Side-chain changes in a minibinder against Lmo1973

Target, the Lmo1973 protein from Bacilli: MLPITLEQIELDVEVESPVDAIRAAGNLLVKTESASSDYVDAMVASYEKLGPYIVLAPHIAIPHARPEHGVKKQCMSIVRLKKPIKFGHPANDDVSLVIAIGGVDTNFHIKMLQALSELLTDEDKLKRLKTSTDKAEILCTINKEEK

Starting binder, 69 residues: MTAEELAYKAIKAYLMVAFKNRFNKENPKYKPMEGEELVKLLEKEAKGDKEFQREMKKTMKKAKEIANQ

The two are predicted to dock like this:
């Protein structure tokens, strides 16, 4: 089960740049006291240095940084962009879904990446993440066990 | 793409942050490099780096154990 709440989901988010998109996702972690503003700065710095490296799946960016940079508790946020944005990835642009993650240590971080990988390769669940207008449906999709 | 393939990519991306820091410390002349050019260099260097490859194998094994819980 992924550690996400309704307050960590935002739909139809309007931003003009990849950095602003990453900050929008990261700020949901700060607002819910799950990560510090230093962690958000670390995610932005990682994007600025490595470029679109965090666009790990088609149309999906997964910004993250090291736990010691400011993760307070296991956390995740989802921002769906109203208008897709070019992050600069040669194959996976344009990005419409920004999923920030923070694990309290490396083991929890890996656990979240594994769970996300299962979620994002489930075609029905991914479609709901990309199209639903109901945050509660999205939360249910993320945390409902497959049958 | 399978869930295992995406997990591999995601874990590699996560471990690459630490590798970049170590690589920059050992190779300060590349410190100003950034973007796609840096990523291509780091992926080439990580492929031949025994410490990185050991950490990838260890981490993927741990990820499989978590998936079996």
């Amino acid at each position: 089960m992924l550690p996400i709440t309704l307050e960590q989901i935002e739909l139809d988010v309007e931003v003009e740049s990849p950095v602003d998109a990453i900050r929008a996702a990261g700020n949901l972690l700060v607002k819910t006291e799950s990560a510090s503003s230093d962690y958000v700065d670390a995610m932005v710095a990682s994007y600025e240095k490595l470029g679109p490296y965090i666009v790990l799946a088609p149309h999906i960016a997964i910004p993250h940084a090291r736990p010691e940079h400011g993760v307070k508790k296991q956390c995740m946020s989802i921002v769906r962009l109203k208008k897709p944005i070019k992050f600069g990835h040669p194959a996976n642009d344009d990005v419409s879904l920004v999923i920030a993650i923070g694990g309290v240590d490396t083991n929890f971080h890996i656990k979240m990446l594994q769970a996300l990988s299962e979620l994002l390769t489930d075609e029905d669940k991914l479609k709901r993440l990309k199209t639903s207008t109901d945050k509660a449906e999205i939360l249910c999709t993320i945390n409902k066990e497959e049958k | 793409m399978t869930a295992e393939e995406l997990a591999y990519k995601a874990i590699k991306a996560y471990l690459m942050v630490a590798f970049k820091n170590r690589f920059n410390k050992e190779n300060p002349k590349y410190k100003p490099m950034e973007g796609e050019e840096l990523v291509k260099l780091l992926e080439k260097e990580a492929k031949g780096d025994k410490e990185f490859q050991r950490e990838m194998k260890k981490t993927m094994k741990k990820a499989k154990e978590i998936a079996n819980q």

The site on the target has two parts. One runs from helical residues around K49 and L50 into loop residues including Y53, L56, H64 and R66; the other is a helical stretch from T106 to T121. The binder meets them with three helices and the loop between helices 1 and 2.

All structures and binding outcomes here are computed predictions, not measurements. Each trial makes one or two changes to the parent, meaning the best binder so far, and is compared with it.

1. With Y14H, predicted affinity goes down. In helix 1 of the parent, Y14 lies against target H64, P67, T106, H109, I110 and L113 and hydrogen-bonds to T106. Histidine is smaller and more polar, so it may fill this space poorly, although the variant cannot be placed reliably on the target. Y14 stays.

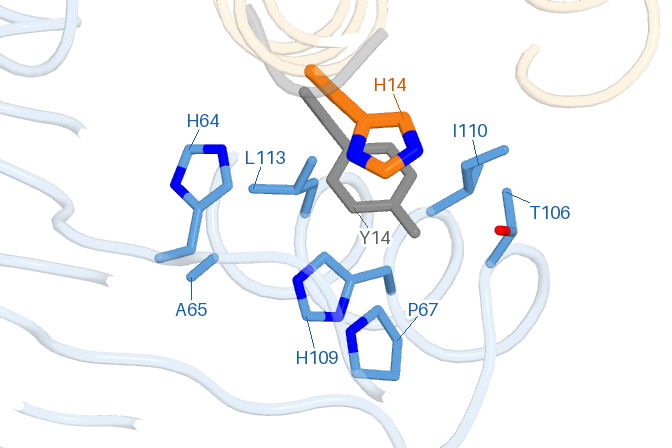
Y14H near target H64, T106, H109, I110 and L113, with the old side chain gray, the new one orange and target residues blue. In every panel, a dashed line is a polar contact in that particular model; only those that persist from model to model count as bonds in the text.

2. Judged against the parent, the M1E variant has a looser predicted hold on the target. The binder's N-terminal M1 only grazes target A57, P58 and T121, and the variant's binding position is uncertain. Such light contacts do not explain the loss, and M1 is retained.

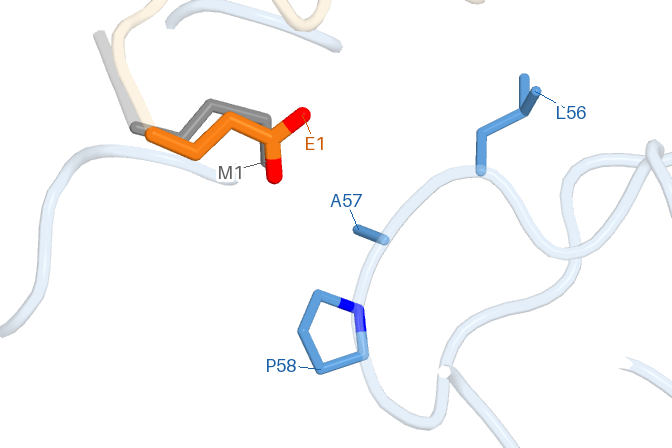
M1E beside target L56, A57 and P58.

3. The effect of I11V and A13E on predicted binding is a reduction. In helix 1, I11 rests on target I110 and A13 on target Y53. Valine shortens a hydrophobic side chain, while glutamate brings bulk and charge toward an aromatic ring. Either could be responsible, and the variant gives no dependable complex to inspect. Neither is kept.

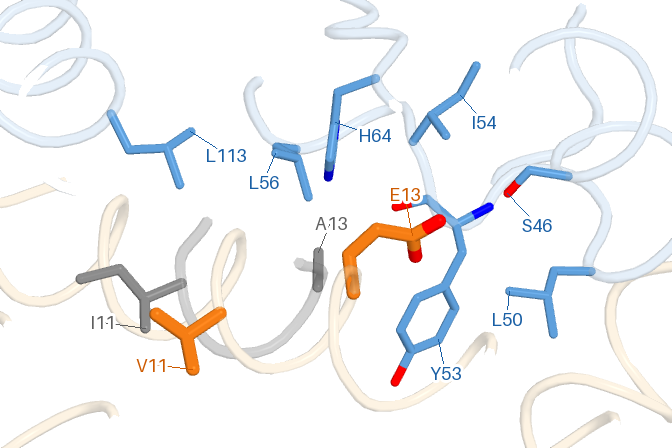
I11V and A13E, with target L50, Y53, L56, H64 and L113.

4. V17L is predicted to make the binder bind far better. V17, in helix 1, contacts only target R66, whereas leucine reaches H64 and A65 as well. Binder A18 also comes to rest on target R66. The longer side chain probably fills space against this loop that valine leaves open. This variant becomes the parent.

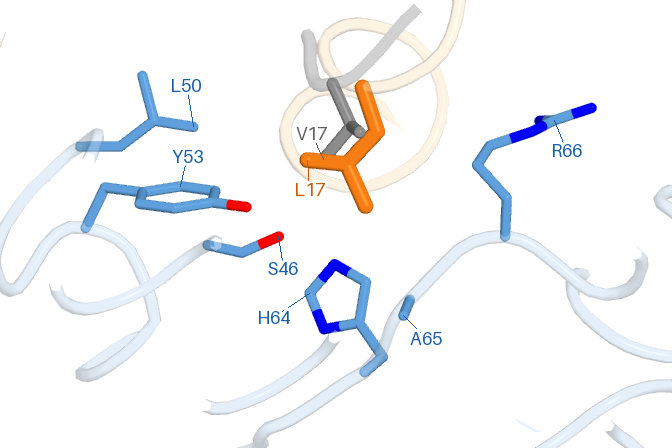
V17L among target Y53, H64, A65 and R66.

5. For L6W with M33W, the direction of predicted binding is sharply downward. L6, in helix 1, nestles among target L56, A57, S117, L120 and T121, and loop residue M33 makes a backbone hydrogen bond to target K49. Tryptophan may be too large at position 6, but the changes are not separated and the new contacts are uncertain. Both are dropped.

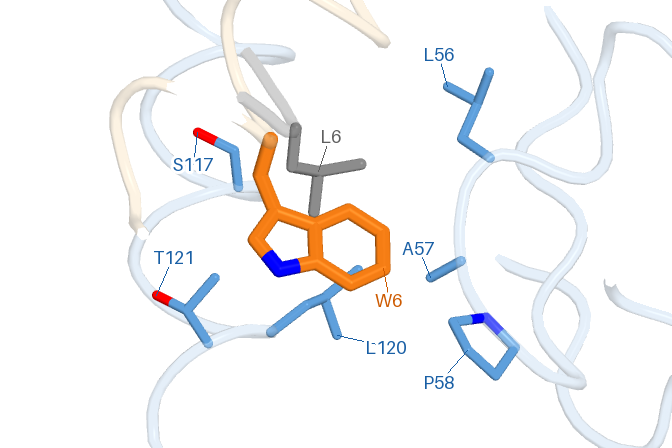
L6W among target L56, A57, S117, L120 and T121.

6. With K9W and L17V, predicted affinity falls steeply. Both lie in helix 1, where K9 now just brushes target L56 and L17 lies against target H64, A65 and R66. No reliable placement emerges for the variant. Undoing the change of trial 4 could account for the loss, so little can be said about W9. The parent stands.

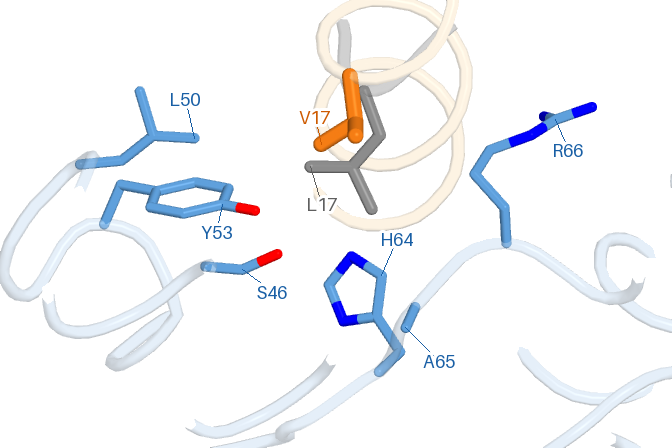
L17V laid onto the parent's pose, near target H64, A65 and R66.

7. Judged against the present parent, the M1E variant has a much looser modelled hold. Binder M1 now rests on target A57, while the glutamate variant again cannot be positioned with confidence. Losses in two backgrounds suggest that a nonpolar side chain suits this terminus better than an acidic one. M1 stays.

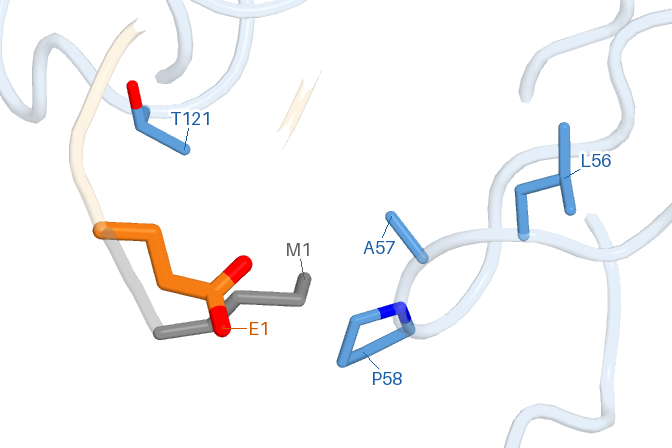
M1E superimposed on the parent's pose, beside target L56, A57, P58 and T121.

8. The effect of A3T and M33W on computed binding is a large reduction. A3, early in helix 1, sits against target E118, and the backbone of binder M33 bonds to target K49. The variant's contacts are uncertain. M33W is shared with trial 5, which makes it suspect, but branched threonine may also fit poorly in place of alanine. Neither is carried forward.

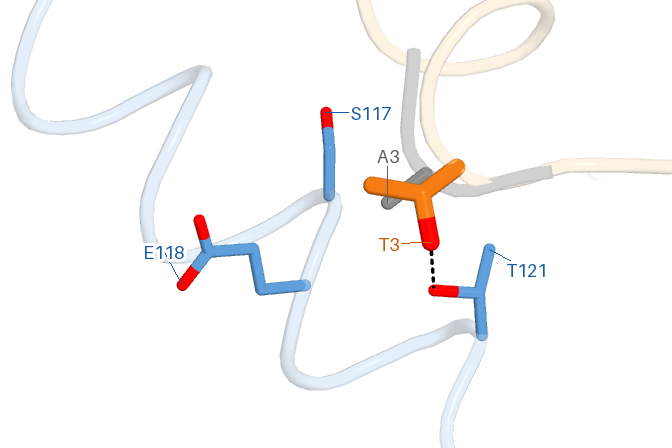
A3T beside target S117, E118 and T121.

9. N24L is expected to make the binder bind better. N24, late in helix 1, has no consistent contact with the target, and leucine only skims target K49. That hardly explains the gain; leucine's greater tendency to form helices may instead steady the binder. The change joins V17L in the parent.

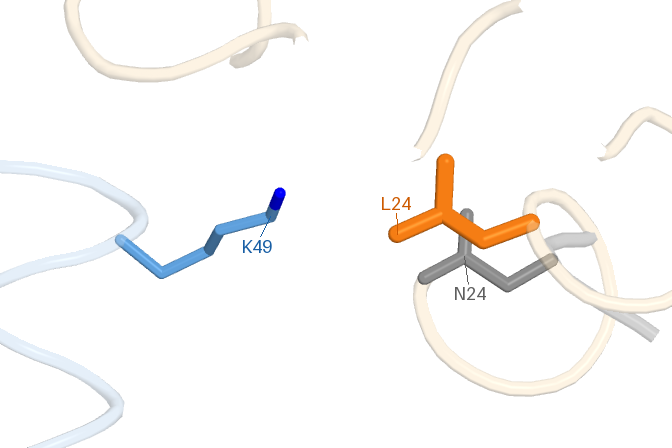
N24L near target K49.

10. For T2Q with A13M, predicted binding moves downward. Position 2, in the binder's N-terminal loop, grazes target T121 with either side chain, and M13 rests on target Y53 as alanine does. Elsewhere, binder K62 loses its contact with target N107. The added bulk brings no new partner, though the cause of the loss is unclear. Both changes are set aside.

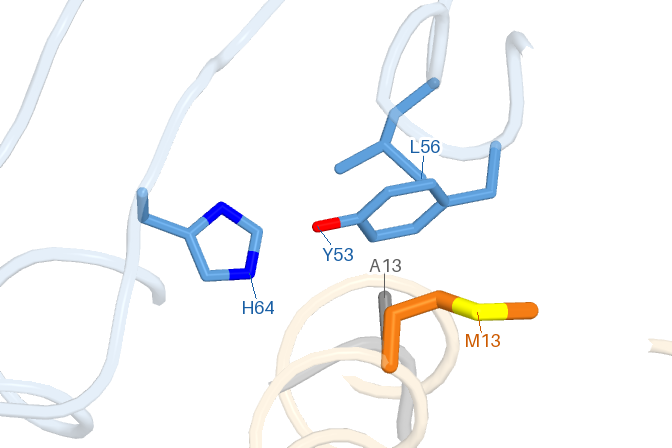
A13M near target Y53, L56 and H64.

11. With A13S, predicted affinity stays about level. Serine keeps the contact with target Y53 and adds a hydrogen bond to target H64. That bond may only repay the cost of removing the hydroxyl from water, so a new polar contact need not bring a gain. The parent keeps A13.

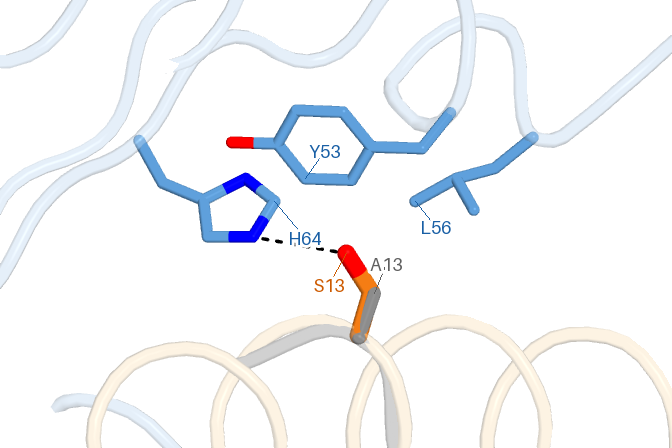
A13S near target Y53, L56 and H64.

12. Judged against the parent, the G35W variant has a far looser predicted hold. G35, in the binder's loop, forms a backbone-to-backbone hydrogen bond with target K49. Tryptophan instead contacts target L50, G51 and P52, and the backbone bonds from binder K31 and M33 to target K49 also disappear. New contacts from binder Y14 to target I110, and from binder M16 and V39 to target Y53, do not compensate. The large ring probably displaces a loop that glycine lets approach closely. G35 stays.

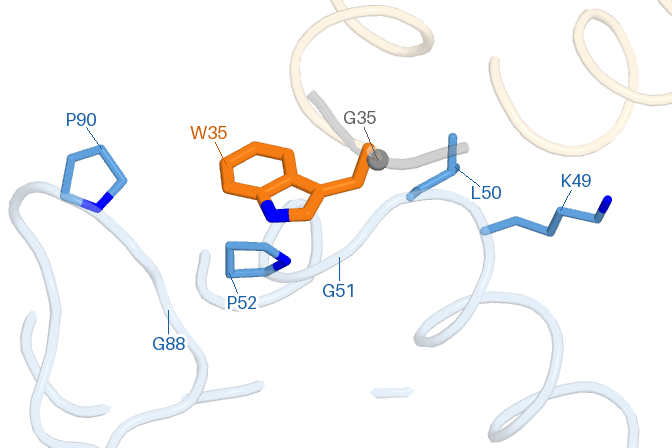
G35W beside target K49, L50, G51 and P52.

13. The effect of A10M and T59M on predicted binding is an improvement. In helix 1, A10 touches only target L113, whereas methionine reaches L56, I62, L113, L116 and S117. In helix 3, M59 contacts target I110 as threonine does. Binder A3 gains packing and a backbone bond with target S117, and binder A13 gains target L56. In exchange, binder A7, I11 and Y14 lose contacts with target S117, I110 and H64, respectively. A flexible nonpolar chain filling a hydrophobic pocket makes M10 a plausible cause, but neither change is tested alone. Both enter the parent.

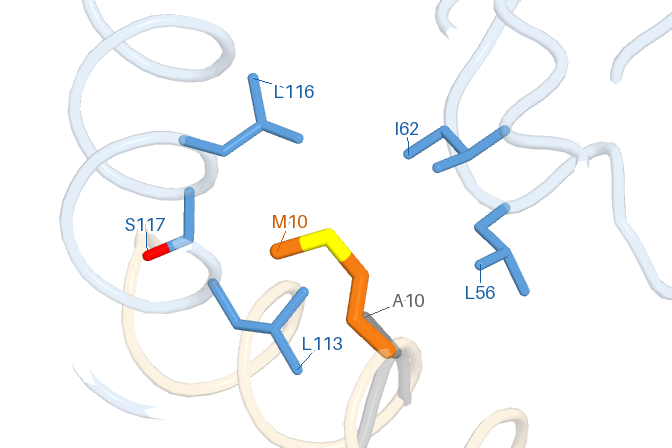
A10M among target L56, I62, L113, L116 and S117.

14. A3L and A67D together are predicted to make the binder bind far worse. Leucine still touches target S117 and E118, but the backbone bond to S117 passes from binder position 3 to A7. Binder M1 and L6 lose target A57 and L56, respectively, while M59 gains target T106. In helix 3, D67 trades alanine's packing against target Q114 for a hydrogen bond and lies close to target E118. Charge repulsion, crowding at position 3 or both may be responsible. The parent is unchanged.

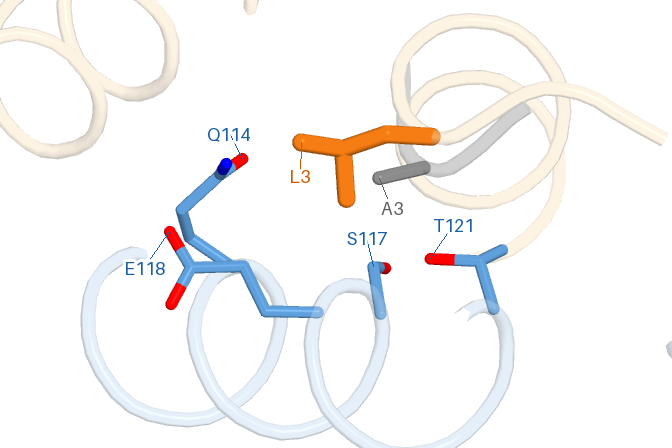
A3L beside target Q114, S117, E118 and T121.

15. For K62A, predicted binding shows no clear movement either way. Lysine and alanine at this helix 3 position both contact target I110, which suggests that the long chain and its charge add little in this parent. K62 is retained.

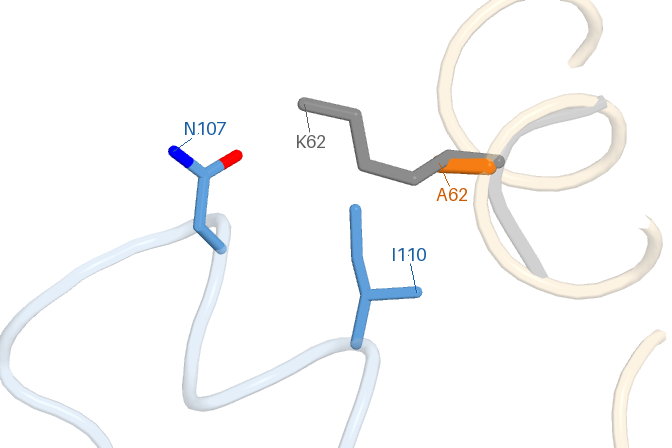
K62A near target N107 and I110.

16. With L38Q, predicted affinity drops sharply. L38, in helix 2, presses against target K49 and L50, which glutamine scarcely reaches. Binder A3 and I66 also lose packing against target S117 and I110, respectively, though M59 gains target T106. A polar amide probably makes a poor partner for a leucine and the hydrocarbon part of a lysine. L38 stays.

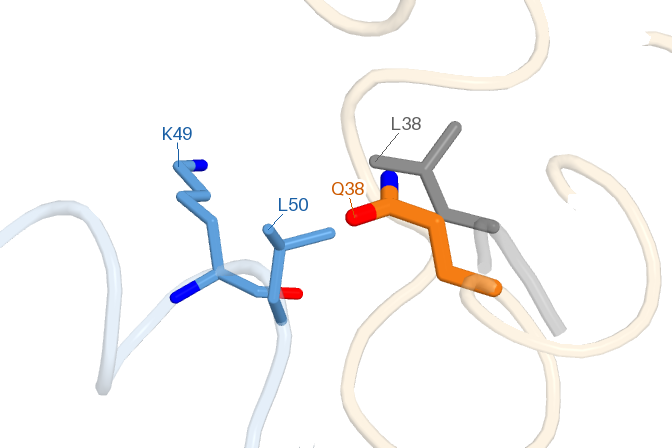
L38Q beside target K49 and L50.

17. Judged against the parent, the L38D variant has a much looser computed hold. Aspartate loses target L50 and only brushes K49, despite their opposite charges. Binder L17 exchanges target Y53 and R66 for S46, and binder M1 loses target A57, while binder Y14 and M16 gain target H64 and Y53. Together with glutamine, this suggests that position 38 depends on nonpolar packing. The parent stands.

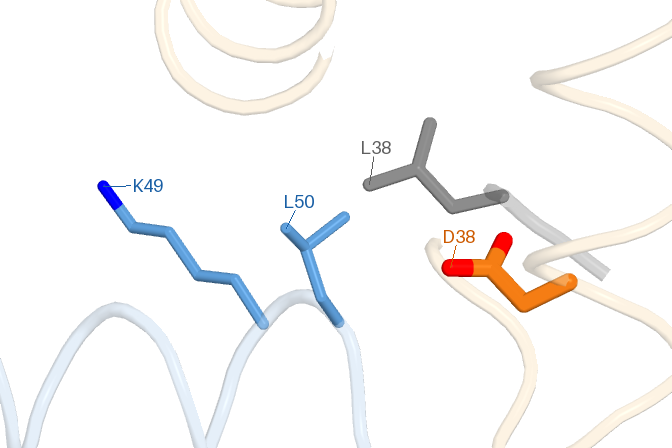
L38D beside target K49 and L50.

The best design is that of trial 13, which carries A10M, V17L, N24L and T59M. Its interface is modelled with confidence, and it is predicted to bind far better than the start.

Final sequence: MTAEELAYKMIKAYLMLAFKNRFLKENPKYKPMEGEELVKLLEKEAKGDKEFQREMKKMMKKAKEIANQ

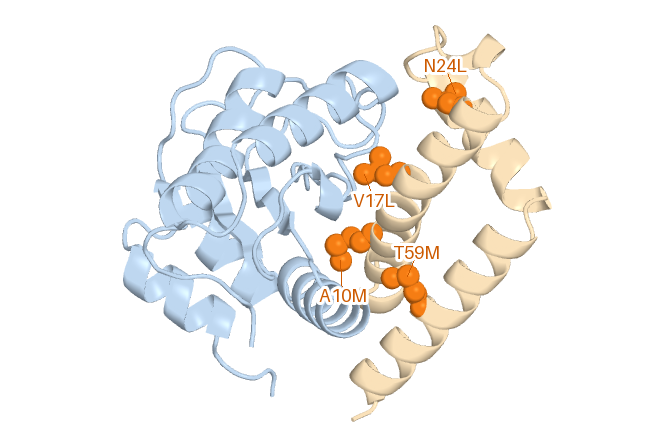
The final complex, with the target pale blue, the binder pale orange and the side chains that differ from the start as orange spheres.

Against this target, the predictions favor a largely nonpolar face on binder helix 1. Leucine at 17, against target Y53 and H64 to R66, has the clearest support. L6 and M10 span the space between target L56 and the helix bearing L113 to T121, although M10 is assessed only together with M59, which meets target I110. Leucine is also preferred to asparagine at binder position 24. Around target K49 and L50, the predictions favor leucine at 38 and glycine at 35, with the loop's backbone hydrogen bonds intact.

They disfavor polar or acidic residues at binder position 38, tryptophan at 35, histidine in place of Y14 and glutamate in place of M1. Paired changes suggest, less firmly, keeping positions 3 and 13 small, avoiding tryptophan at 6 and 33, and keeping negative charge at 67 away from target E118.